How can a small protein grip a site that combines a strand's polar backbone with a partly greasy helical surface and scattered charges? Hydrogen bonds to water must be replaced while side chains find room to fit. That is the problem posed by a DUF6100 family protein from Blautia, approached here with a 94-residue minibinder. All structures and binding changes are computed predictions, unconfirmed by measurement.

Target: MICFYCCCIQGLQLKKDEILRVSAPVLIPHRKDCYTDYLYKPLHTAFRNWCMQRAEEKLEIPTYTNCTICFVHVYDETLPLARVRDHDNYEEKHVQDIITNFFLQSDSGLYTNTCHVTRMGEEDRTLLYVMDSSKFPAWISDFGKETGIEKNHE

Starting binder: SETLTIDDDGNITIIFTGALDDSKTGTRVDLRMDTDIYMDGDRPRSPITIELTFRDPNGRPLTDKQGEQLKTIVAALMDRNRALAEALAARHNQ

The predicted pose of the binder on its target:
Amino acid sequence: MICFYCCCIQGLQLKKDEILRVSAPVLIPHRKDCYTDYLYKPLHTAFRNWCMQRAEEKLEIPTYTNCTICFVHVYDETLPLARVRDHDNYEEKHVQDIITNFFLQSDSGLYTNTCHVTRMGEEDRTLLYVMDSSKFPAWISDFGKETGIEKNHE
Amino acid sequence: SETLTIDDDGNITIIFTGALDDSKTGTRVDLRMDTDIYMDGDRPRSPITIELTFRDPNGRPLTDKQGEQLKTIVAALMDRNRALAEALAARHNQ
């Protein structure tokens, strides 16, 4: 059966320290799976709509000059561990392009750092965090101390 | 454990690997950090790719000690890589 549904983007919000967070109930497509509008188009639409709503509310759109993008790959803990992938098998470049299109300062010769975190959880999921790179060491420490337990019981 | 490679054009690749262990809980976090240092015109670049793998069968969060270690290691490596990029720029512009 061919599924035509796109994933539902969730939790798009600006957290403390101007850290952008968003969640998708899917893993990033494997590099060999060349299809896929089920993640990228919904993500682009979510960012566009979110930015439009903030502009209408006269809230600032976050912009970053030296940016770190954190991909948190959450694998369903009830499934075999053999399916956990090395990070170089993800097609994350398209996600990076979408993020840079909306949130990086366009006139600065910017570059992005990336972080990949692999975790287990109740379902397959990708969490994305976007932040100024100066915030990343503290953020990854806080993230590692907080998210593992809370996700299982929220 | 760290390896440094310089290509024929003077571009630098650094691969750092390490682990954070807590012998009392059995929690382990594997850290890999790949840095590419190169010139983009006259501008030095040092993008970083970081991989973290949590090896805790119970999904437990980092302890405060592990979190502080992770913060310290990542910050120190980012600062060192920035310094190397500045040194590359200084040599390139002479």
């Amino acid at each position: 059966m061919i599924c035509f549904y796109c994933c539902c983007i969730q939790g798009l919000q600006l957290k403390k320290d101007e850290i952008l967070r968003v969640s998708a109930p899917v893993l990033i497509p494997h590099r060999k799976d060349c299809y896929t509008d089920y993640l990228y188009k919904p993500l682009h639409t979510a960012f566009r709509n979110w930015c439009m709503q903030r502009a209408e509310e006269k809230l600032e759109i976050p912009t970053y000059t030296n940016c770190t993008i954190c991909f948190v790959h959450v694998y369903d803990e009830t499934l075999p561990l053999a399916r956990v992938r090395d990070h170089d098998n993800y097609e994350e470049k398209h996600v990076q392009d979408i993020i840079t299109n909306f949130f990086l300062q366009s006139d600065s010769g910017l570059y992005t750092n990336t972080c990949h975190v692999t975790r287990m959880g109740e379902e397959d999921r990708t969490l994305l965090y976007v932040m100024d790179s100066s915030k990343f060491p503290a953020w990854i420490s806080d993230f590692g101390k907080e998210t593992g337990i809370e996700k299982n019981h929220e | 454990s760290e390896t440094l490679t310089i290509d024929d054009d003077g571009n630098i690749t650094i691969i750092f690997t390490g682990a954070l262990d807590d012998s009392k809980t059995g929690t382990r976090v594997d850290l890999r950090m790949d840095t590419d240092i190169y010139m983009d015109g006259d501008r030095p670049r040092s993008p970083i790719t970081i991989e973290l793998t949590f090896r805790d069968p119970n999904g437990r969060p980092l302890t405060d000690k592990q979190g502080e270690q992770l913060k310290t290691i990542v910050a120190a490596l980012m600062d060192r890589n920035r310094a190397l990029a500045e040194a590359l720029a200084a040599r390139h512009n002479q």

The binder's fifth strand pairs with a target strand, and its helix lies against a target helix. Each round makes substitutions in the template, the best binder so far. Residues numbered above 94 always belong to the target.

Q: What does Ile50→Leu/Leu62→Arg/Leu70→Phe do to the starting binder?

A: Predicted affinity falls sharply. Strand residue 50 and helix residue 70 keep their partners, but Arg62 abandons the loop's backbone hydrogen bond to target Gly144 and its packing against Gly144 and Lys145. Binder Pro61 and Gly67 also lose contacts. A loosened loop is a plausible cause, though no substitution is isolated.

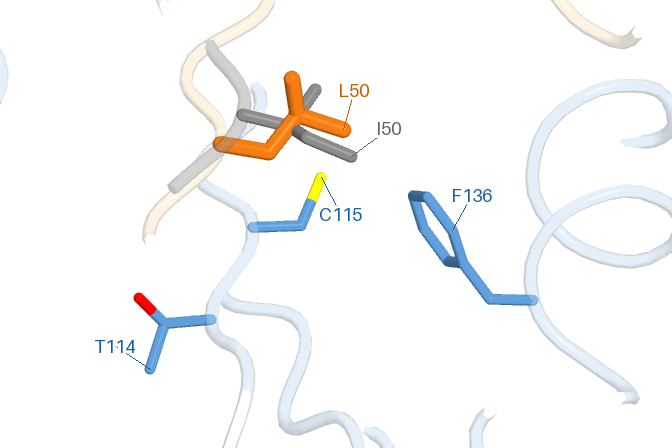
Ile50→Leu beside target Thr114, Cys115 and Phe136, with the old side chain gray, the new one orange and target residues blue. Dashes in these pictures mark polar contacts in a single prediction; the text goes by what most predictions agree on, which may be fewer bonds.

Q: How does Thr53→Ser/Thr63→Asn/Met78→Gln fare?

A: Predicted affinity falls. Strand residue 53 and loop residue 63 lose faint contacts with target Thr118 and Lys145. On the helix, Gln78 still meets Pro137 but replaces methionine's packing against Ser133 with a hydrogen bond to its backbone. That bond may not repay the cost of taking an amide out of water.

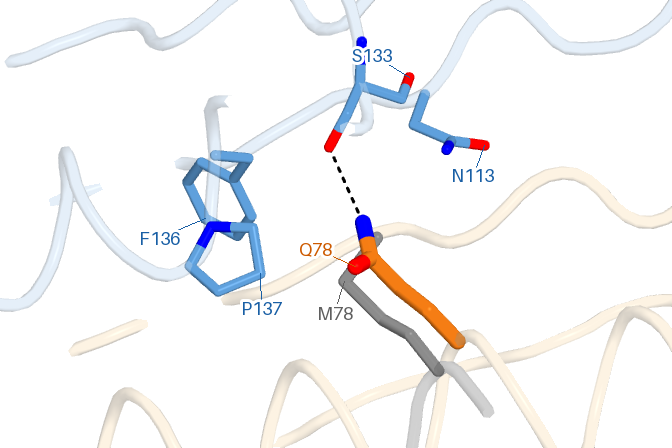
Met78→Gln near target Ser133, Phe136 and Pro137.

Q: What follows from Ile48→His/Lys71→Arg/Leu77→His?

A: Predicted affinity holds about level, and the template stays. On the strand, His48 adds a backbone hydrogen bond to target Thr112, while binder Thr49 loses its bond to Thr114, perhaps an even trade. In the helix, Arg71 rests against Pro137 and Ala138 as lysine does, and position 77 remains off the interface.

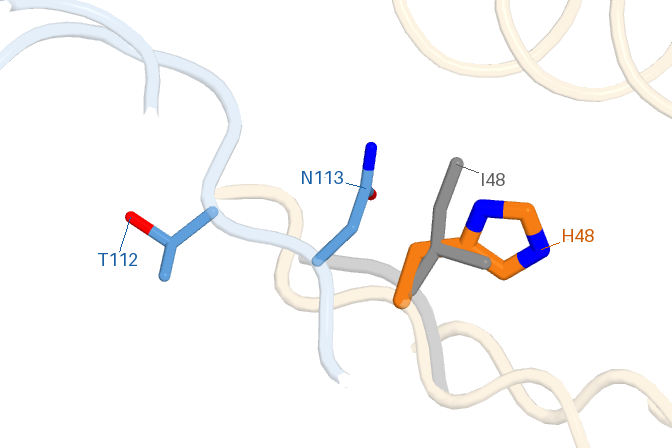
Ile48→His with target Thr112 and Asn113.

Q: And Phe54→Leu/Pro61→Leu/Asp64→Tyr?

A: Here predicted affinity falls. Leu54 keeps target Val117 and gains a backbone bond to Thr118, but lacks the aromatic ring's reach to Arg119 and Gly144. Leu61 turns from Lys145 to Ile149, and Tyr64 meets Lys145 as binder Leu62 lets go of it. Either the smaller strand residue or the rearranged loop could be responsible.

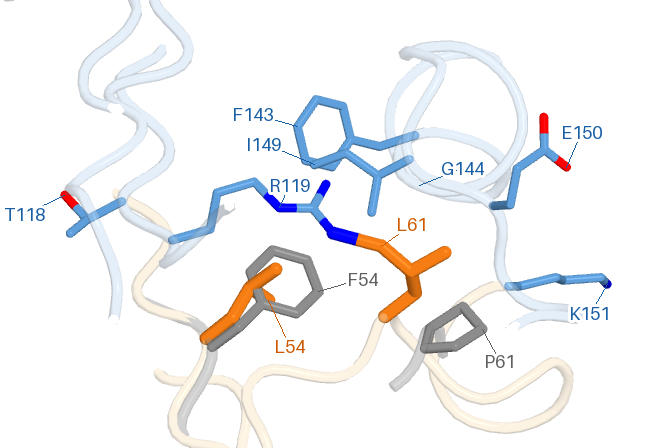
Pro61→Leu/Phe54→Leu among target Thr118, Arg119, Gly144 and Ile149.

Q: What comes of Arg45→Lys/Gly59→Tyr/Leu70→Val?

A: Predicted affinity hardly moves, so none is kept. In the fourth strand, Lys45 loses arginine's hydrogen bond to the backbone of target Gly109. Loop residue Tyr59 finds new packing against Arg119 and Met120, and the shorter Val70 meets Ser141 instead of Ile140. Gains and losses may cancel.

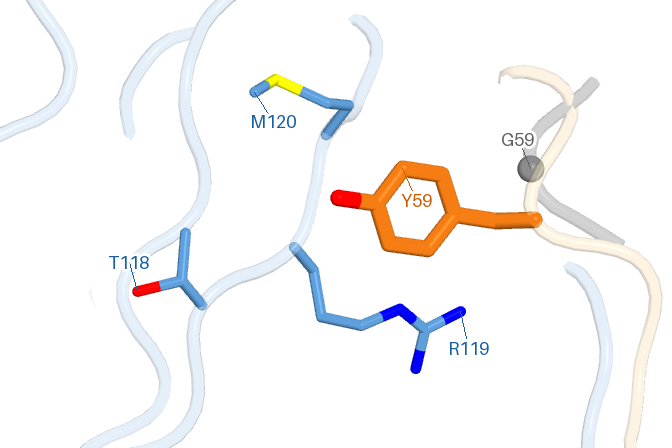
Gly59→Tyr beside target Thr118, Arg119 and Met120.

Q: What does Ile48→Arg do alone?

A: It leaves predicted affinity about the same. Arg48 still lies against target Asn113 and pairs with the backbone of Thr114, although binder Thr49 loses its hydrogen bond. Since a long cation can replace a branched hydrocarbon, this position probably works mainly through its backbone.

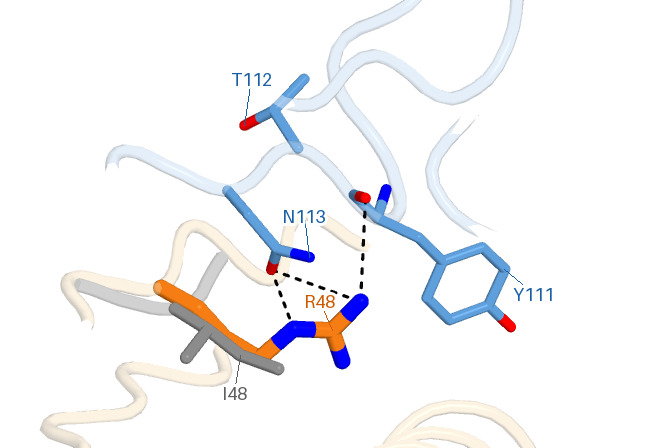
Ile48→Arg near target Tyr111, Thr112 and Asn113.

Q: How about Leu52→Met?

A: No clear change in affinity is predicted. The flexible methionine keeps the strand's contact with target Ile140 and its backbone bond to His116, but loses Val117 and the bond to Thr118. A new salt bridge between binder Asp64 and target Lys145 may compensate.

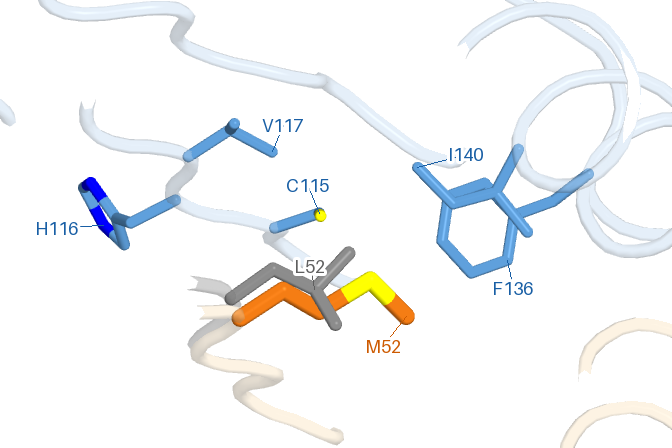
Leu52→Met with target His116, Val117 and Ile140.

Q: Where does Ile48→Ser/Phe54→Tyr/Asp64→Gly lead?

A: Predicted affinity is roughly unchanged, and the starting binder remains the template. Ser48 preserves the backbone bonds without isoleucine's packing, and Gly64 gives up only a glancing contact. Tyr54 leaves target Val117, Arg119 and Gly144 for Phe143, and binder Leu62 also moves from Gly144 to Phe143. This alternative hydrophobic packing appears to serve about as well.

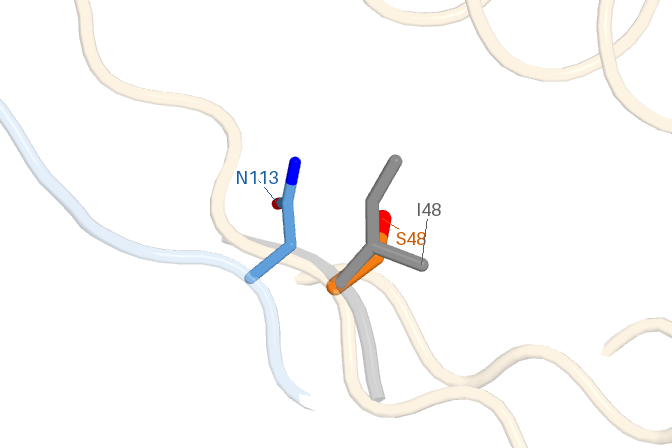
Ile48→Ser beside target Asn113.

Q: What is the effect of Pro61→Gly?

A: Predicted affinity rises, and this design becomes the template. Proline leans on target Lys145, whereas glycine skims the stretch from Gly144 to Thr147. Binder Phe54 now reaches Ile140, though Thr49 loses its bond to Thr114. Removing the rigid ring probably lets the loop settle and its neighbors fit more closely.

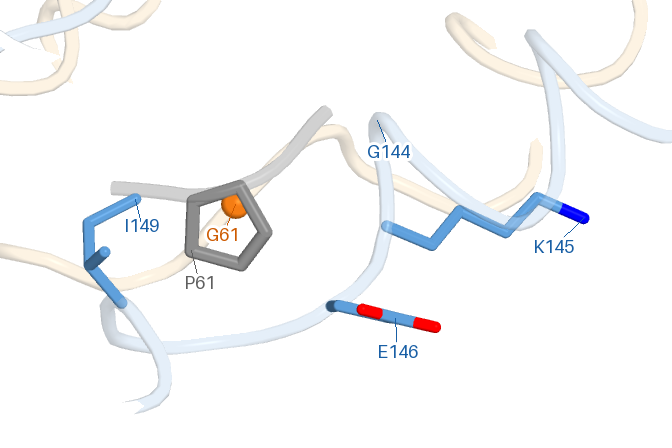
Pro61→Gly near target Gly144, Lys145 and Glu146.

Q: How does the template respond to Arg43→Ser/Ile50→Asn/Lys71→Phe?

A: Predicted affinity falls steeply. The binder shifts on the target, and Asn50 loses isoleucine's packing against Cys115 and Phe136 along with the backbone bond to His116. Phe71 keeps Pro137 but not Ala138, while Ser43 sheds only marginal contacts. A polar amide facing a hydrophobic patch is the likeliest cause, though it is not tested alone.

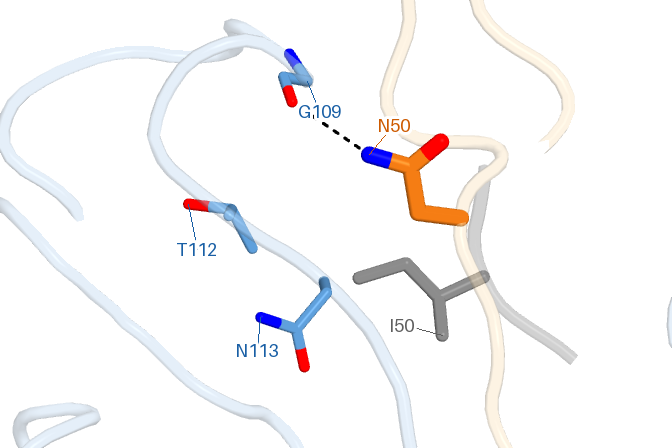
Ile50→Asn with target Gly109, Thr112 and Asn113, the old binder superimposed on the new pose.

Q: What about Ser46→Lys/Ile50→Leu/Leu62→Ala?

A: Predicted affinity stays about level, and the template stands. Loop residue Lys46 only grazes target Asn113, Leu50 retains isoleucine's contacts, and Ala62 keeps the backbone bond to Gly144 while losing Lys145. Because Leu50 is tolerated here, the first round's fall more likely involves Arg62 or Phe70.

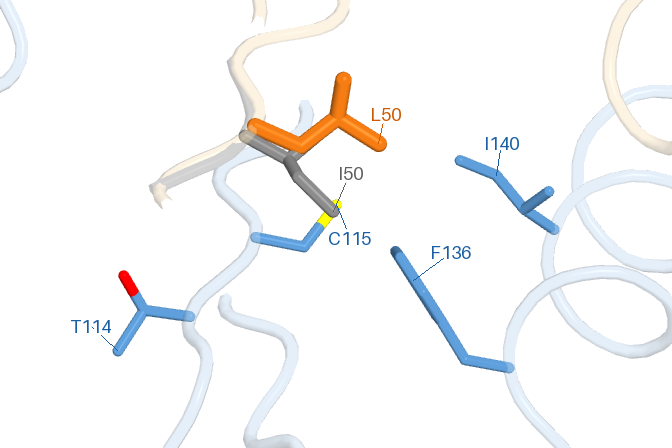
Ile50→Leu among target Cys115, Phe136 and Ile140.

Q: What happens with Asp64→Glu/Lys71→His/Val74→Glu?

A: There is a large fall in predicted affinity. In the template's helix, Asp64 forms a salt bridge with target Lys145, Lys71 lies against Pro137 and Ala138, and Val74 covers Phe136 and Pro137. The variant cannot be placed reliably, so its contacts are unknown. Burying a charge at position 74 would be costly, which makes it a reasonable suspect.

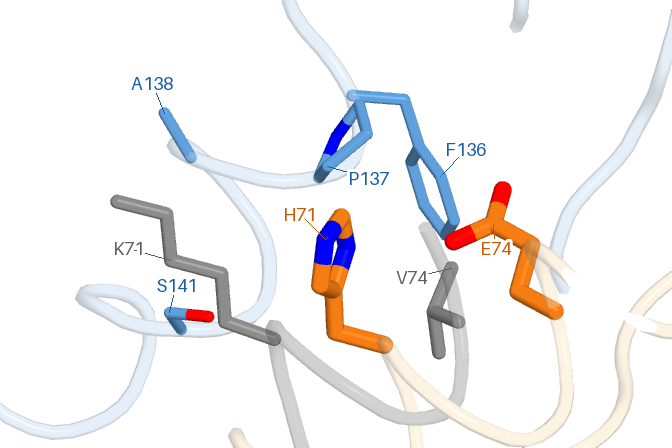
Val74→Glu/Lys71→His with target Phe136, Pro137 and Ala138.

Q: How does Asp56→Leu/Asn58→Lys/Arg82→Glu turn out?

A: Predicted affinity rises, and all three substitutions join Gly61 in the template. In the loop, Leu56 gives up aspartate's salt bridge to target Arg119. Position 58, previously unengaged, now packs against target Glu77 and pairs with its charge. Helix position 82 has no lasting contact before or after. The new salt bridge is an appealing explanation, but the gain belongs to the set.

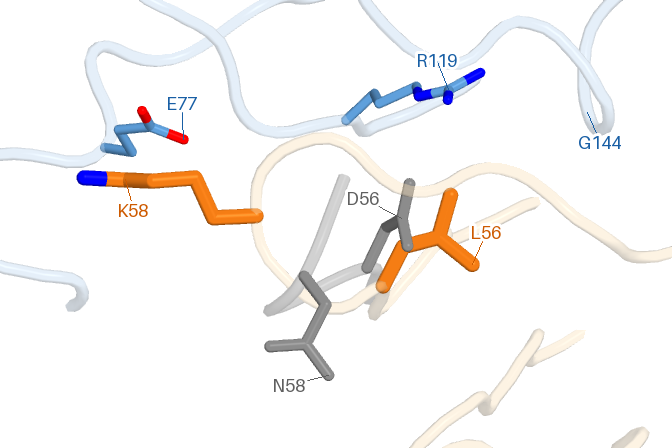
Asp56→Leu/Asn58→Lys near target Glu77, Arg119 and Gly144.

Q: What does Glu51→Val/Leu56→Phe/Leu62→Phe bring?

A: Predicted affinity falls a long way. Yet Val51 still meets target His87, Phe56 stays peripheral, and Phe62 keeps leucine's contacts with Gly144 and Lys145. Binder Phe54 does lose Ile140, hinting at crowding by the added rings, but the contacts do not explain so large a fall.

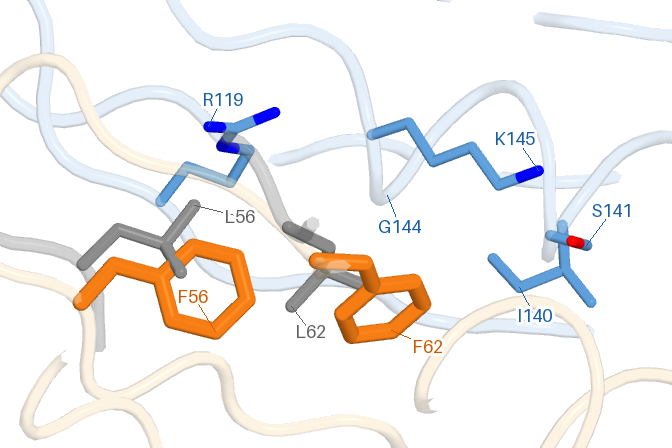
Leu62→Phe/Leu56→Phe among target Arg119, Ile140, Gly144 and Lys145.

Q: And Glu51→Gln by itself?

A: Predicted affinity is essentially steady, so glutamate stays. The neutral amide rests against target His87 just as the acid does, although binder Phe54 loses touch with Phe143. Negative charge seems unnecessary at this strand position.

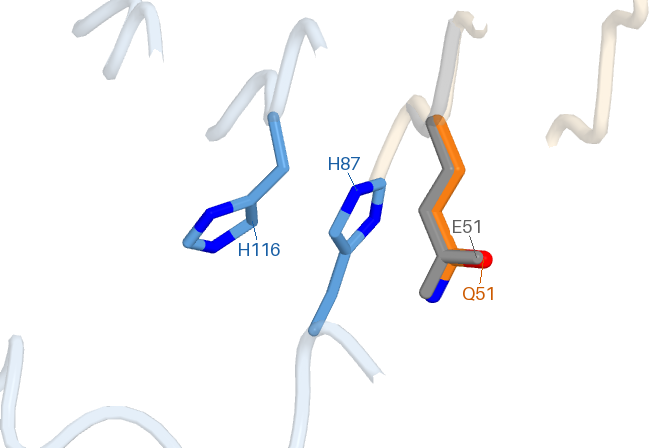
Glu51→Gln beside target His87 and His116.

Q: What results from Gly61→Ile?

A: Predicted affinity falls. Isoleucine presses on target Lys145 and Thr147, which glycine only brushes, but binder Lys58 loses its salt bridge to target Glu77 and binder Leu62 loses Lys145. The branched side chain seems to gain contacts at its neighbors' expense.

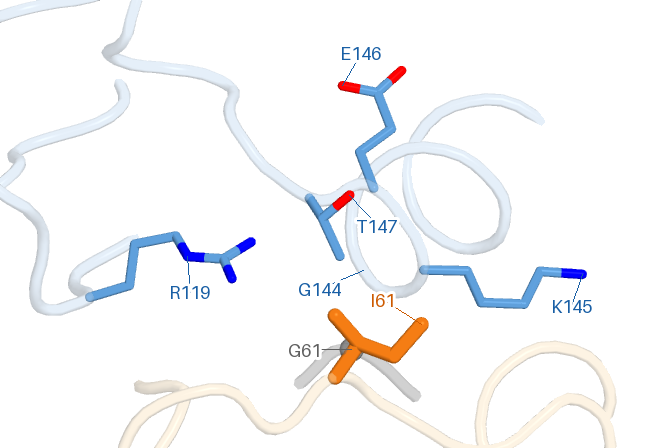
Gly61→Ile near target Gly144, Lys145 and Thr147.

Q: How does Gly61→Glu compare with the template?

A: Predicted affinity falls here too. Glu61 lies along target Lys145, Glu146 and Thr147 and hydrogen-bonds to the backbone of Thr147. Meanwhile binder Phe54, Lys58 and Leu62 lose their packing against target Ile140, Glu77 and Lys145, respectively. Proline, isoleucine and glutamate all trail glycine, suggesting that smallness or backbone freedom matters more here than direct contact.

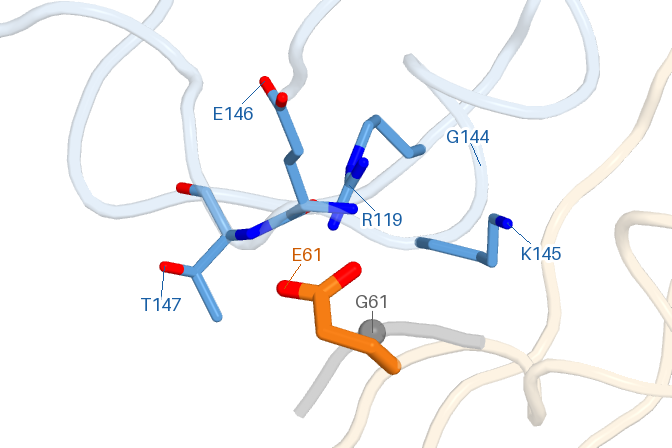
Gly61→Glu with target Lys145, Glu146 and Thr147.

The best design carries Asp56→Leu/Asn58→Lys/Pro61→Gly/Arg82→Glu, and its predicted affinity is far above that of the starting binder. Its sequence is: SETLTIDDDGNITIIFTGALDDSKTGTRVDLRMDTDIYMDGDRPRSPITIELTFRLPKGRGLTDKQGEQLKTIVAALMDRNEALAEALAARHNQ

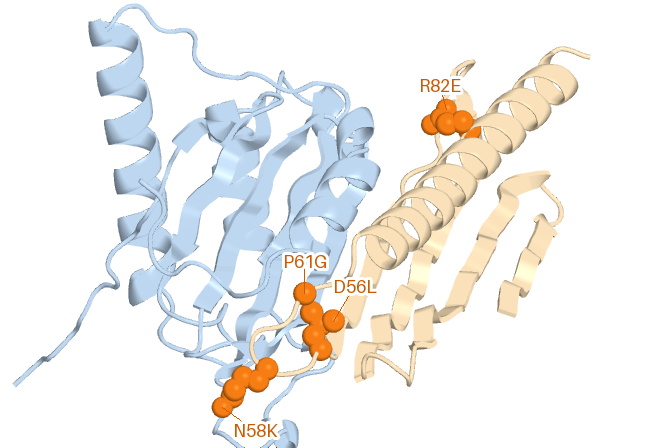
The whole final complex, with the target pale blue, the binder pale orange and side chains that differ from the start as orange spheres.

The predictions favor a binder whose residues 48 to 54 pair, backbone to backbone, with target Thr114, His116 and Thr118. Along that strand they favor isoleucine or leucine at 50 against Cys115 and Phe136, leucine or methionine at 52, and an aromatic ring at 54. Position 48 accepts varied side chains, and 51 needs no charge. On the binder's helix, nonpolar side chains at 70, 74, 75 and 78 cover target Phe136, Pro137 and Ile140, with lysine or arginine at 71 alongside.

In the binder's loop, the clearest preference is glycine at 61. Leucine or alanine suits 62, and Lys58 facing target Glu77 is favored in company with Leu56 and Glu82. The predictions argue against a side chain at 61 and, less certainly because those substitutions come in groups, against polar residues at 50, 74 or 78 and arginine or phenylalanine at 62.